Side-chain changes in a minibinder against a Cyanovirin-N domain-containing protein

The target is a Cyanovirin-N domain-containing protein from leotiomyceta, or possibly one domain of it: MKPSTIFISAISYVSLASSAAIANPDDSLNALEKRSCFKTGASYGAEKAAANKAALTACSGALTGTYSKRETRVKCYPIGNNKVVMLTIGLTGKNAPSSRTIYSQECFDGLSKEIECSKGGDTTYGNWRYRADPNEGSC

The starting design is a minibinder of 81 residues: QTENELFFDIVREMGRRAYAIPLAEGESRPITLRVPKAKIDPIRVIMEWDDKAGNPHRLTLDSEREGEDILVRGIVRRLIQ

Modelled complex:
Amino acid sequence: MKPSTIFISAISYVSLASSAAIANPDDSLNALEKRSCFKTGASYGAEKAAANKAALTACSGALTGTYSKRETRVKCYPIGNNKVVMLTIGLTGKNAPSSRTIYSQECFDGLSKEIECSKGGDTTYGNWRYRADPNEGSC
Amino acid sequence: QTENELFFDIVREMGRRAYAIPLAEGESRPITLRVPKAKIDPIRVIMEWDDKAGNPHRLTLDSEREGEDILVRGIVRRLIQ
């Protein structure tokens, strides 16, 4: 008999403060420092949804796969209103291995967070650099 | 300007030049950019986009240090669909 159903409920009550404090802030300094929204430049404006769709498309193909160390891939998409989004993934983190594969979900999770910055953003999480940068003009 | 900012300035400038080149399907064209006194790691970039007509393009970038400068070399190609 497996009484673990009751045990699962107890796990749900773990304090968020304890879990947040365990996230070792020293090891995440690069990640915290690199979650920075651009302060200048073009904004997505009404075209943010199109930028997210572009990220989904890029993460279904062009930006996924096996990267070598220091390799960066960029995909540019029109998003309407004379704007584009330049989407970037790089295996350029400080301790990046000689090669590593990124799949659709990790690709989209990283890029979509940068698209939340209204003027774009550029953040490295672990080995992966994610950049989403709206620009005026065409591809 | 940080090394990361310079890196993306270079990528954006090479992209701008690549966008301006009309290409037939399968055609390639070289582009170069010299960056004086650049303090930046070697560049290795693959950039892809579709033009307004939906034609896929690829720009591959590499760099080589020449003295204190970096010579950035790109090849833009209109891909075969």

The site on the target comprises the strand from Arg70 to Cys76, the strand residues Asp122, Arg129 and Arg131, and the loop residues Ala62, Ser138 and Cys139. All structures and effects on binding described here are computed by a structure prediction model, and none is measured. Each variant makes one change to the running best. At first this is the starting design, which the model cannot place reliably on the target.

The change p.Asn4Tyr, in the binder's first helix, is predicted to weaken binding. A small amide becomes a large aromatic ring, but neither version docks convincingly, so there are no contacts to explain the difference.

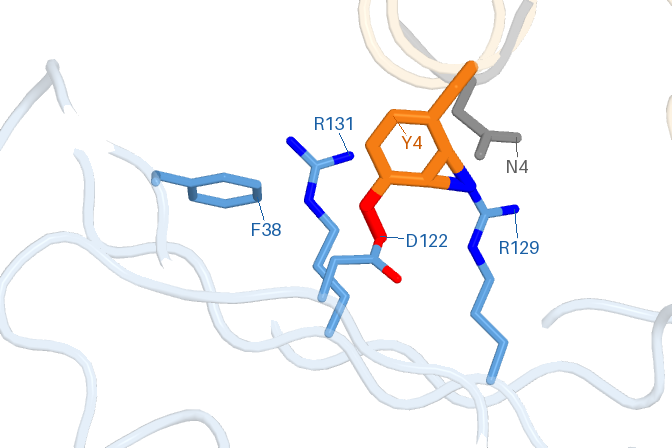
The change p.Asn4Tyr, with the old side chain in gray, the new one in orange, and target Phe38, Asp122, Arg129 and Arg131 in blue. Only one of the repeated predictions is pictured each time, with dashes for its possible hydrogen bonds; the discussion ignores those that don't recur across predictions.

The loop variant p.Asp41Ser is predicted to bind worse than the starting design. It trades a negative charge for a small hydroxyl group. The binder's placement is still uncertain, which leaves the cause open.

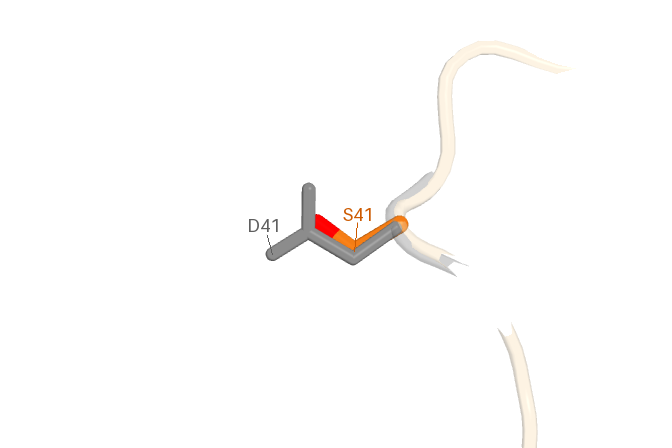
The change p.Asp41Ser, with no target residue near enough to draw.

In the first helix, p.Phe8Asp is predicted to strengthen binding greatly. The binder now takes a well-defined position, in which Asp8 forms salt bridges with target Arg129 and Arg131 and rests against the latter. Target Asp122 is also close, but attraction to the arginines presumably outweighs its repulsion. A carboxylate can complement this charged patch in a way that a phenyl ring cannot. This variant becomes the running best.

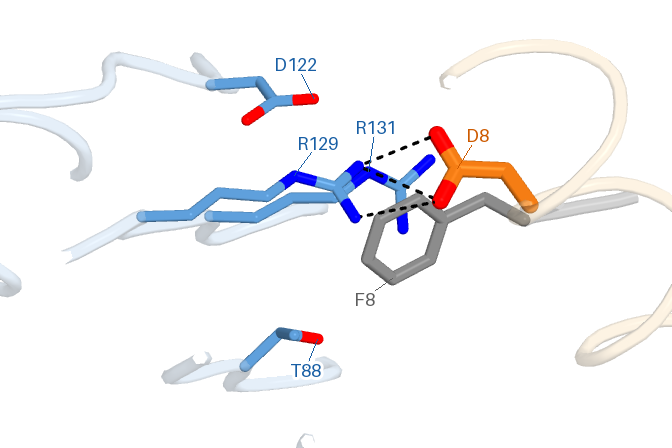
The change p.Phe8Asp, with target Thr88, Asp122, Arg129 and Arg131.

With p.Glu48Lys in its second strand, the binder is predicted to bind far worse. Glu48 makes backbone hydrogen bonds with target Val74 and Cys76, and it lies against Lys75, forming a salt bridge. The lysine variant has no dependable placement, probably because reversing the charge turns that attraction into repulsion.

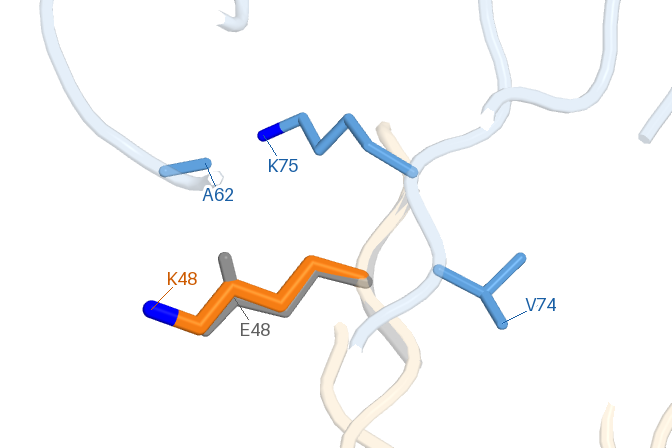
The change p.Glu48Lys, with target Ala62, Val74 and Lys75.

On the same strand, p.Val45Ala is predicted to weaken binding. Valine only grazes target Thr72 and Val74, whereas alanine settles against Thr72. However, the binder shifts, separating its Phe7 from target Arg129 and its Arg44 from its packing partner, target Glu71. The closer local fit seems to cost more elsewhere than it gains.

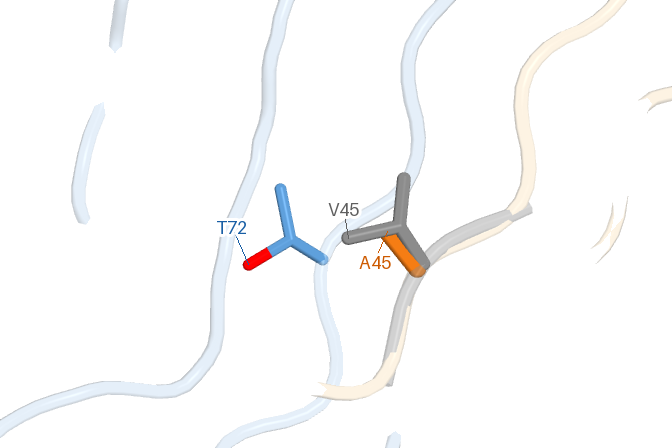
The change p.Val45Ala beside target Thr72.

The neighbouring change p.Arg44Glu is predicted to weaken binding severely. Arg44 lies against target Glu71 and pairs its backbone with Thr72, but with glutamate the model no longer finds a reliable arrangement. Repulsion between the new carboxylate and Glu71 is a likely cause.

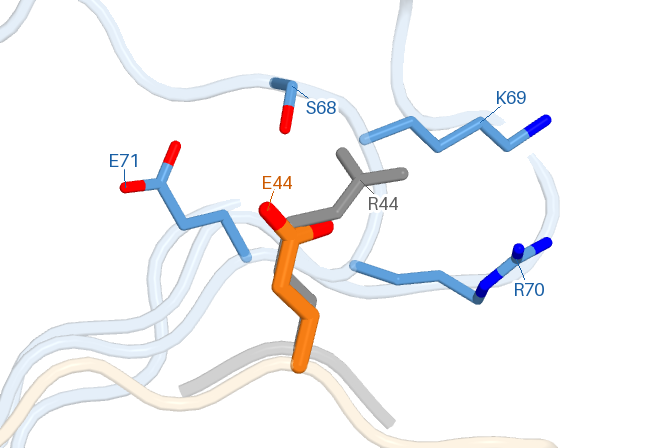
The change p.Arg44Glu, with target Ser68, Lys69, Arg70 and Glu71.

The strand variant p.Glu48Ile is predicted to bind much worse. Isoleucine generally suits a strand, but it cannot form the salt bridge to target Lys75, and the docking becomes uncertain. Since both a neutral and a positive replacement fare badly, the negative charge itself appears to matter.

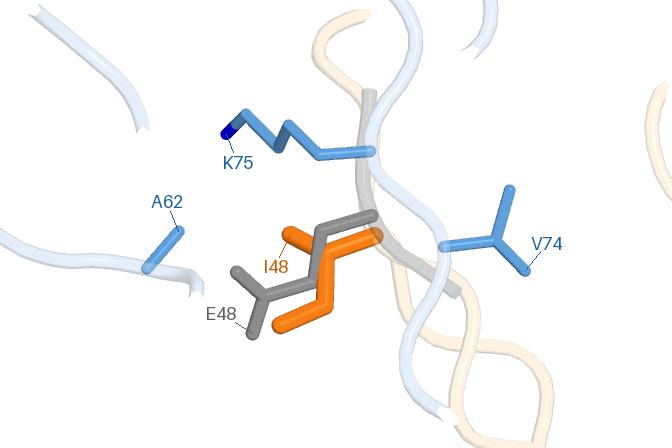
The change p.Glu48Ile, with target Ala62, Val74 and Lys75.

Back in the first helix, p.Asp8Leu is predicted to weaken binding sharply. The salt bridges to target Arg129 and Arg131 go, and so does the defined placement. Leucine is branched much like aspartate, which suggests that the earlier gain comes from adding a charge more than from removing a bulky ring.

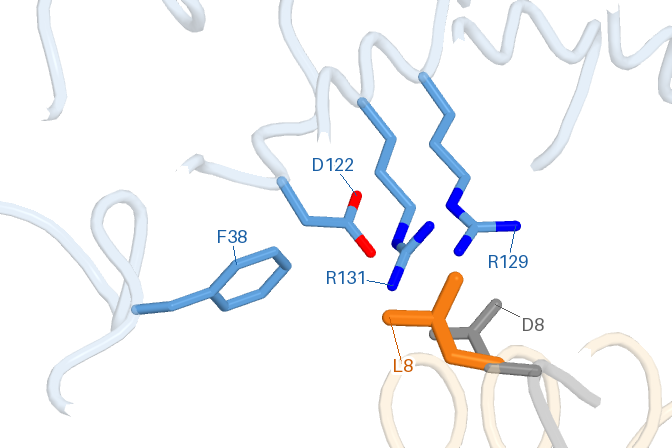
The change p.Asp8Leu, with target Phe38, Asp122, Arg129 and Arg131.

One helical turn along, p.Val11Tyr gives a variant predicted to bind far worse. Valine has no lasting contact with the target, while tyrosine reaches Val74 and hydrogen bonds to Arg131. In exchange, binder Phe7 and Asp8 lose their packing against target Arg129 and Arg131, respectively. The large ring may disturb interactions worth more than those it adds.

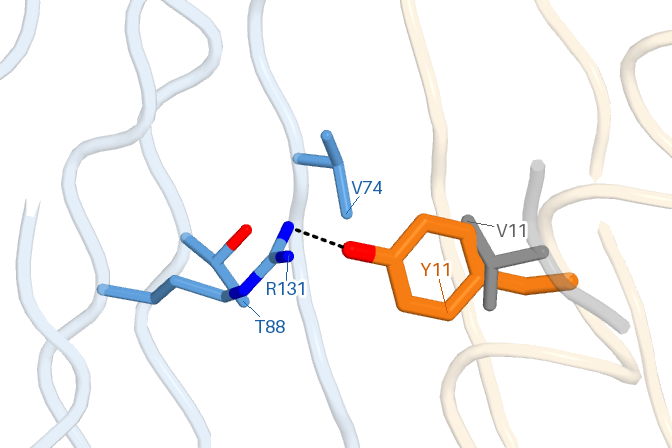
The change p.Val11Tyr, with target Val74, Thr88 and Arg131.

The change p.Arg44Tyr, in the second strand, is predicted to weaken binding. Tyrosine keeps both the packing against target Glu71 and the backbone bond to Thr72, although the binder moves. The loss may reflect the removal of a positive charge near Glu71.

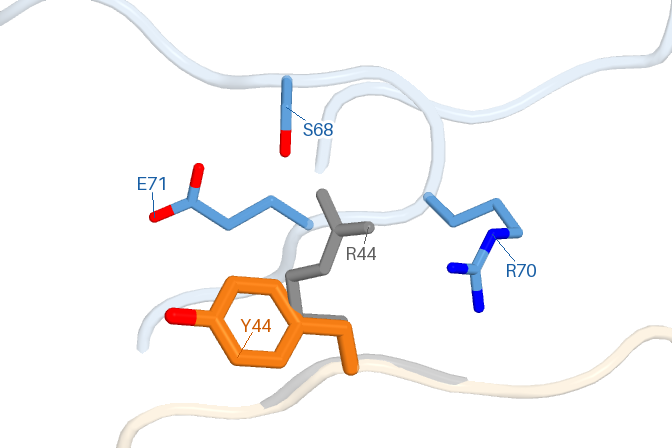
The change p.Arg44Tyr, with target Ser68, Arg70 and Glu71.

In the loop just before that strand, p.Ile43Phe is predicted to strengthen binding substantially. Isoleucine makes no consistent contact, and phenylalanine only brushes target Arg70. Yet the binder repositions, so that its Pro42 gains a backbone hydrogen bond to Arg70 and its Arg44 pairs backbone to backbone with the same residue. The benefit therefore seems indirect, with longer strand pairing outweighing the lost packing of binder Phe7 against target Arg129 and of binder Asp8 against target Arg131. The running best now carries Asp8 and Phe43.

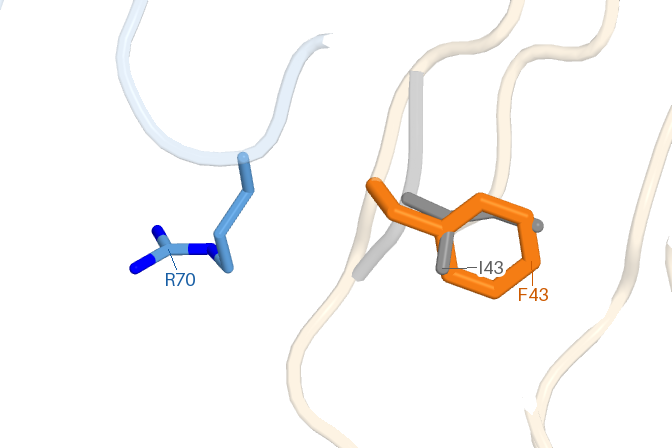
The change p.Ile43Phe beside target Arg70.

Against this running best, the strand variant p.Arg44Gln is predicted to bind far worse. Like arginine, glutamine bonds to the backbone of target Arg70 and Thr72 and lies against Glu71, though the binder shifts. The contacts alone do not explain the drop, but the missing positive charge is again a candidate.

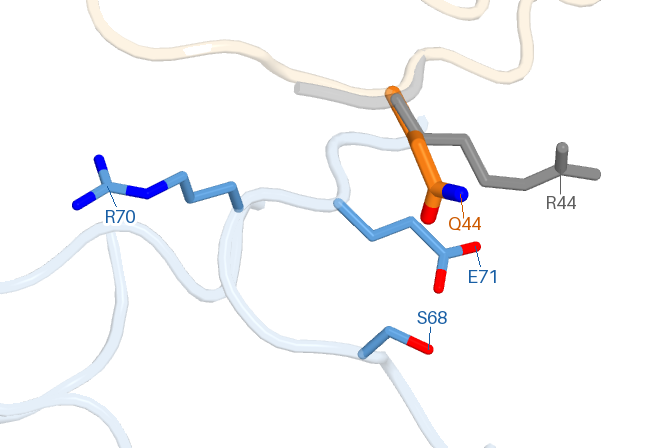
The change p.Arg44Gln, with target Ser68, Arg70 and Glu71.

Further along the strand, p.Ile46Trp is predicted to weaken binding greatly. The backbone bonds to target Thr72 and Val74 persist, tryptophan adds packing against Ala62 and Arg73, and binder Arg44 gains a hydrogen bond to target Ser68. The binder also moves, so accommodating the large ring may impose a poorer overall fit despite the added contacts.

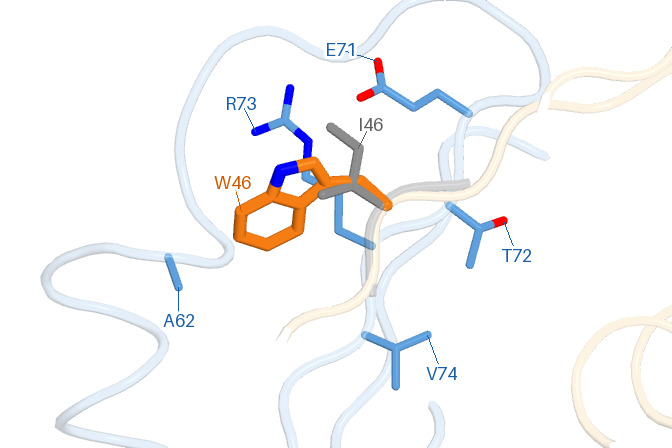
The change p.Ile46Trp, with target Ala62 and Glu71 to Val74.

The strand variant p.Arg44His is predicted to bind much worse. The binder shifts while keeping its backbone bonds to target Arg70 and Thr72 and its contact with Glu71. Histidine is shorter than arginine and mostly uncharged at neutral pH, so all the replacements here are consistent with a preference for a long, positive side chain.

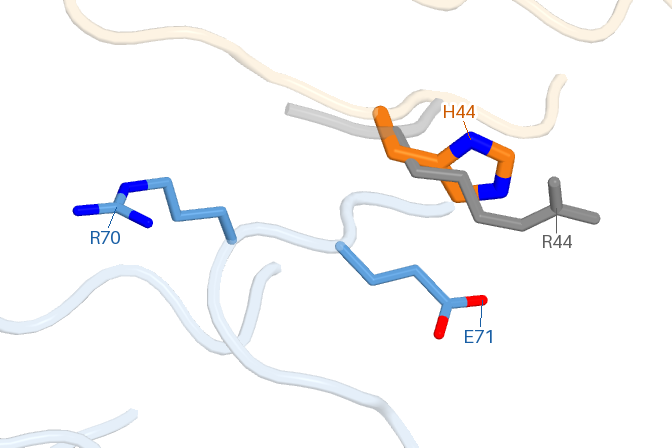
The change p.Arg44His, with target Arg70 and Glu71.

In the first helix, p.Arg12Gln is predicted to leave binding about the same. Arginine rests against target Tyr13, whereas glutamine finds no regular partner in the shifted complex. That contact appears dispensable, and the running best keeps Arg12.

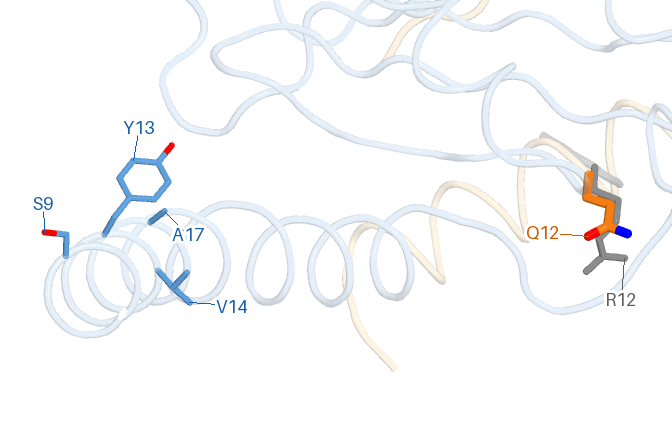
The change p.Arg12Gln, with target Ser9, Tyr13, Val14 and Ala17.

The variant p.Arg16Tyr, on the same helix, is predicted to bind about as well as the running best. The binder moves, but neither side chain engages the target consistently, which probably explains the tolerance. The change is not carried forward.

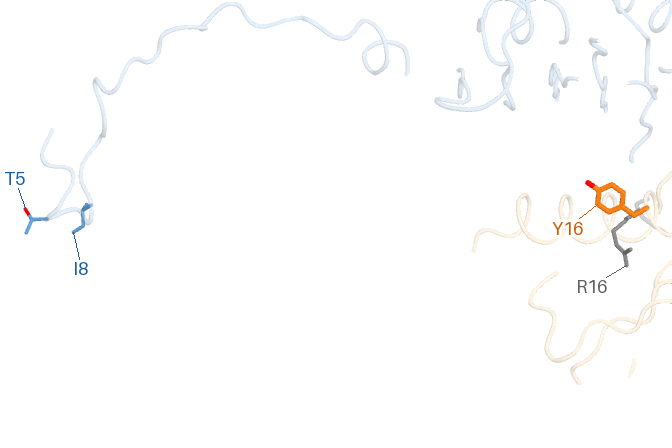
The change p.Arg16Tyr, with target Thr5 and Ile8.

Predicted binding is essentially unchanged by p.Lys52Arg, in the loop after the second strand. Lysine sits against target Ser138, and arginine, with the binder shifted, lightly meets Ser138 and Cys139. The two long, positive side chains seem interchangeable here, and Lys52 stays.

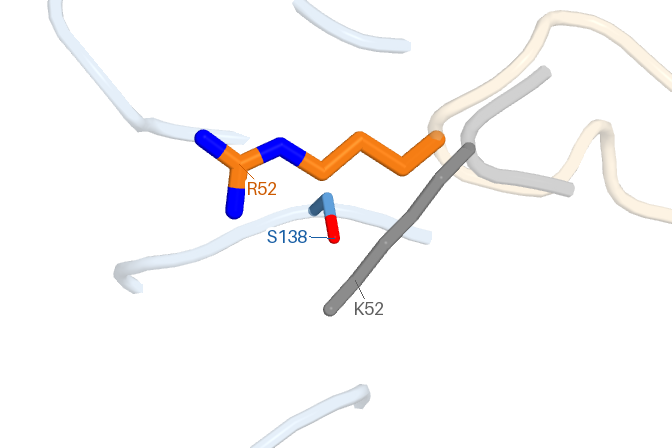
The change p.Lys52Arg beside target Ser138.

The strand change p.Ile46Thr is predicted to weaken binding sharply. As with tryptophan, the backbone bonds to target Thr72 and Val74 survive, the binder shifts, and its Arg44 gains a hydrogen bond to target Ser68. These contacts do not account for the loss. With both a larger and a smaller, more polar residue disfavored, isoleucine's size and nonpolar character may help position the strand.

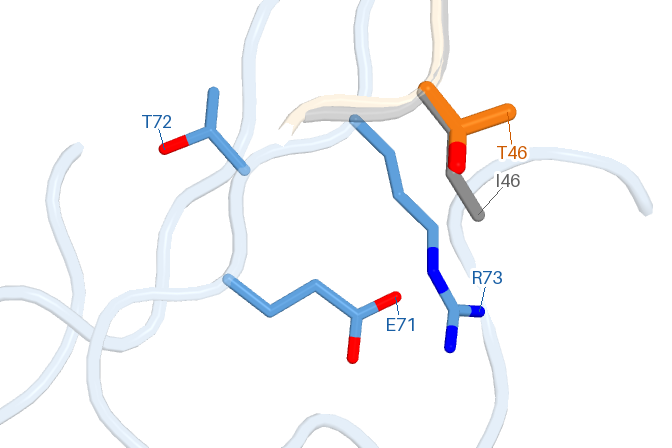
The change p.Ile46Thr, with target Glu71, Thr72 and Arg73.

With p.Tyr19Arg in the first helix, the binder is predicted to bind better. Tyrosine lies against target Cys139, while arginine only skims it as the binder adjusts its position. Removing the ring may let the rest of the interface settle, although the contacts give no clear reason. The change is kept.

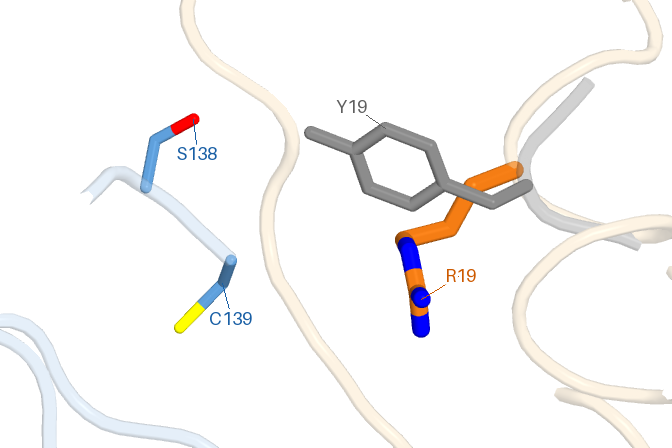
The change p.Tyr19Arg, with target Ser138 and Cys139.

The best design overall combines p.Phe8Asp, p.Ile43Phe and p.Tyr19Arg. Its interface is modelled with confidence, and it is predicted to bind far better than the starting design.

Its sequence is: QTENELFDDIVREMGRRARAIPLAEGESRPITLRVPKAKIDPFRVIMEWDDKAGNPHRLTLDSEREGEDILVRGIVRRLIQ

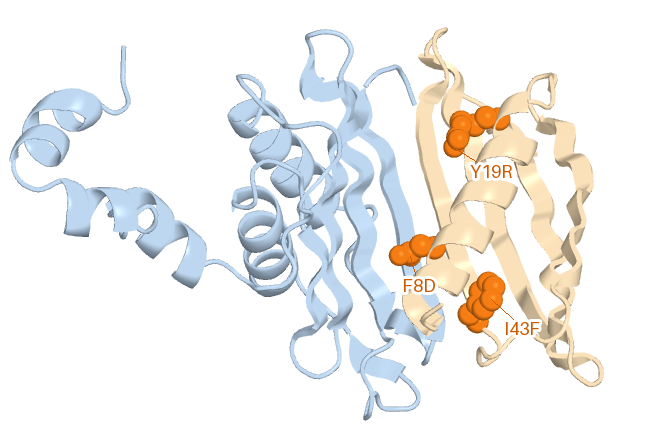
The whole final complex, with the target in pale blue, the binder in pale orange, and side chains that differ from the start as orange spheres.

Against this target, the predictions favor a binder that pairs a strand with the target's Arg70 to Cys76, using the backbones of binder residues 44, 46 and 48. Packing surrounds this pairing: binder Phe7 meets target Thr72, and binder Asp41, Met47, Trp49 and Lys52 meet target Arg70, Val74, Cys139 and Ser138, respectively. Complementary charges appear to secure the arrangement. Binder position 8 favors an acidic side chain, which in the best design bridges to target Arg129. Position 48 favors glutamate opposite target Lys75, and position 44 favors arginine near target Glu71.

Elsewhere on the binder, the predictions favor phenylalanine at 43, valine at 45, isoleucine at 46 and arginine at 19, while positions 12, 16 and 52 tolerate the replacements tried. They argue against hydrophobic residues at 8 or 48, reversed charges at 44 or 48, neutral substitutes for Arg44, threonine at 46, and large rings at 11 or 46, even when those rings add contacts with the target.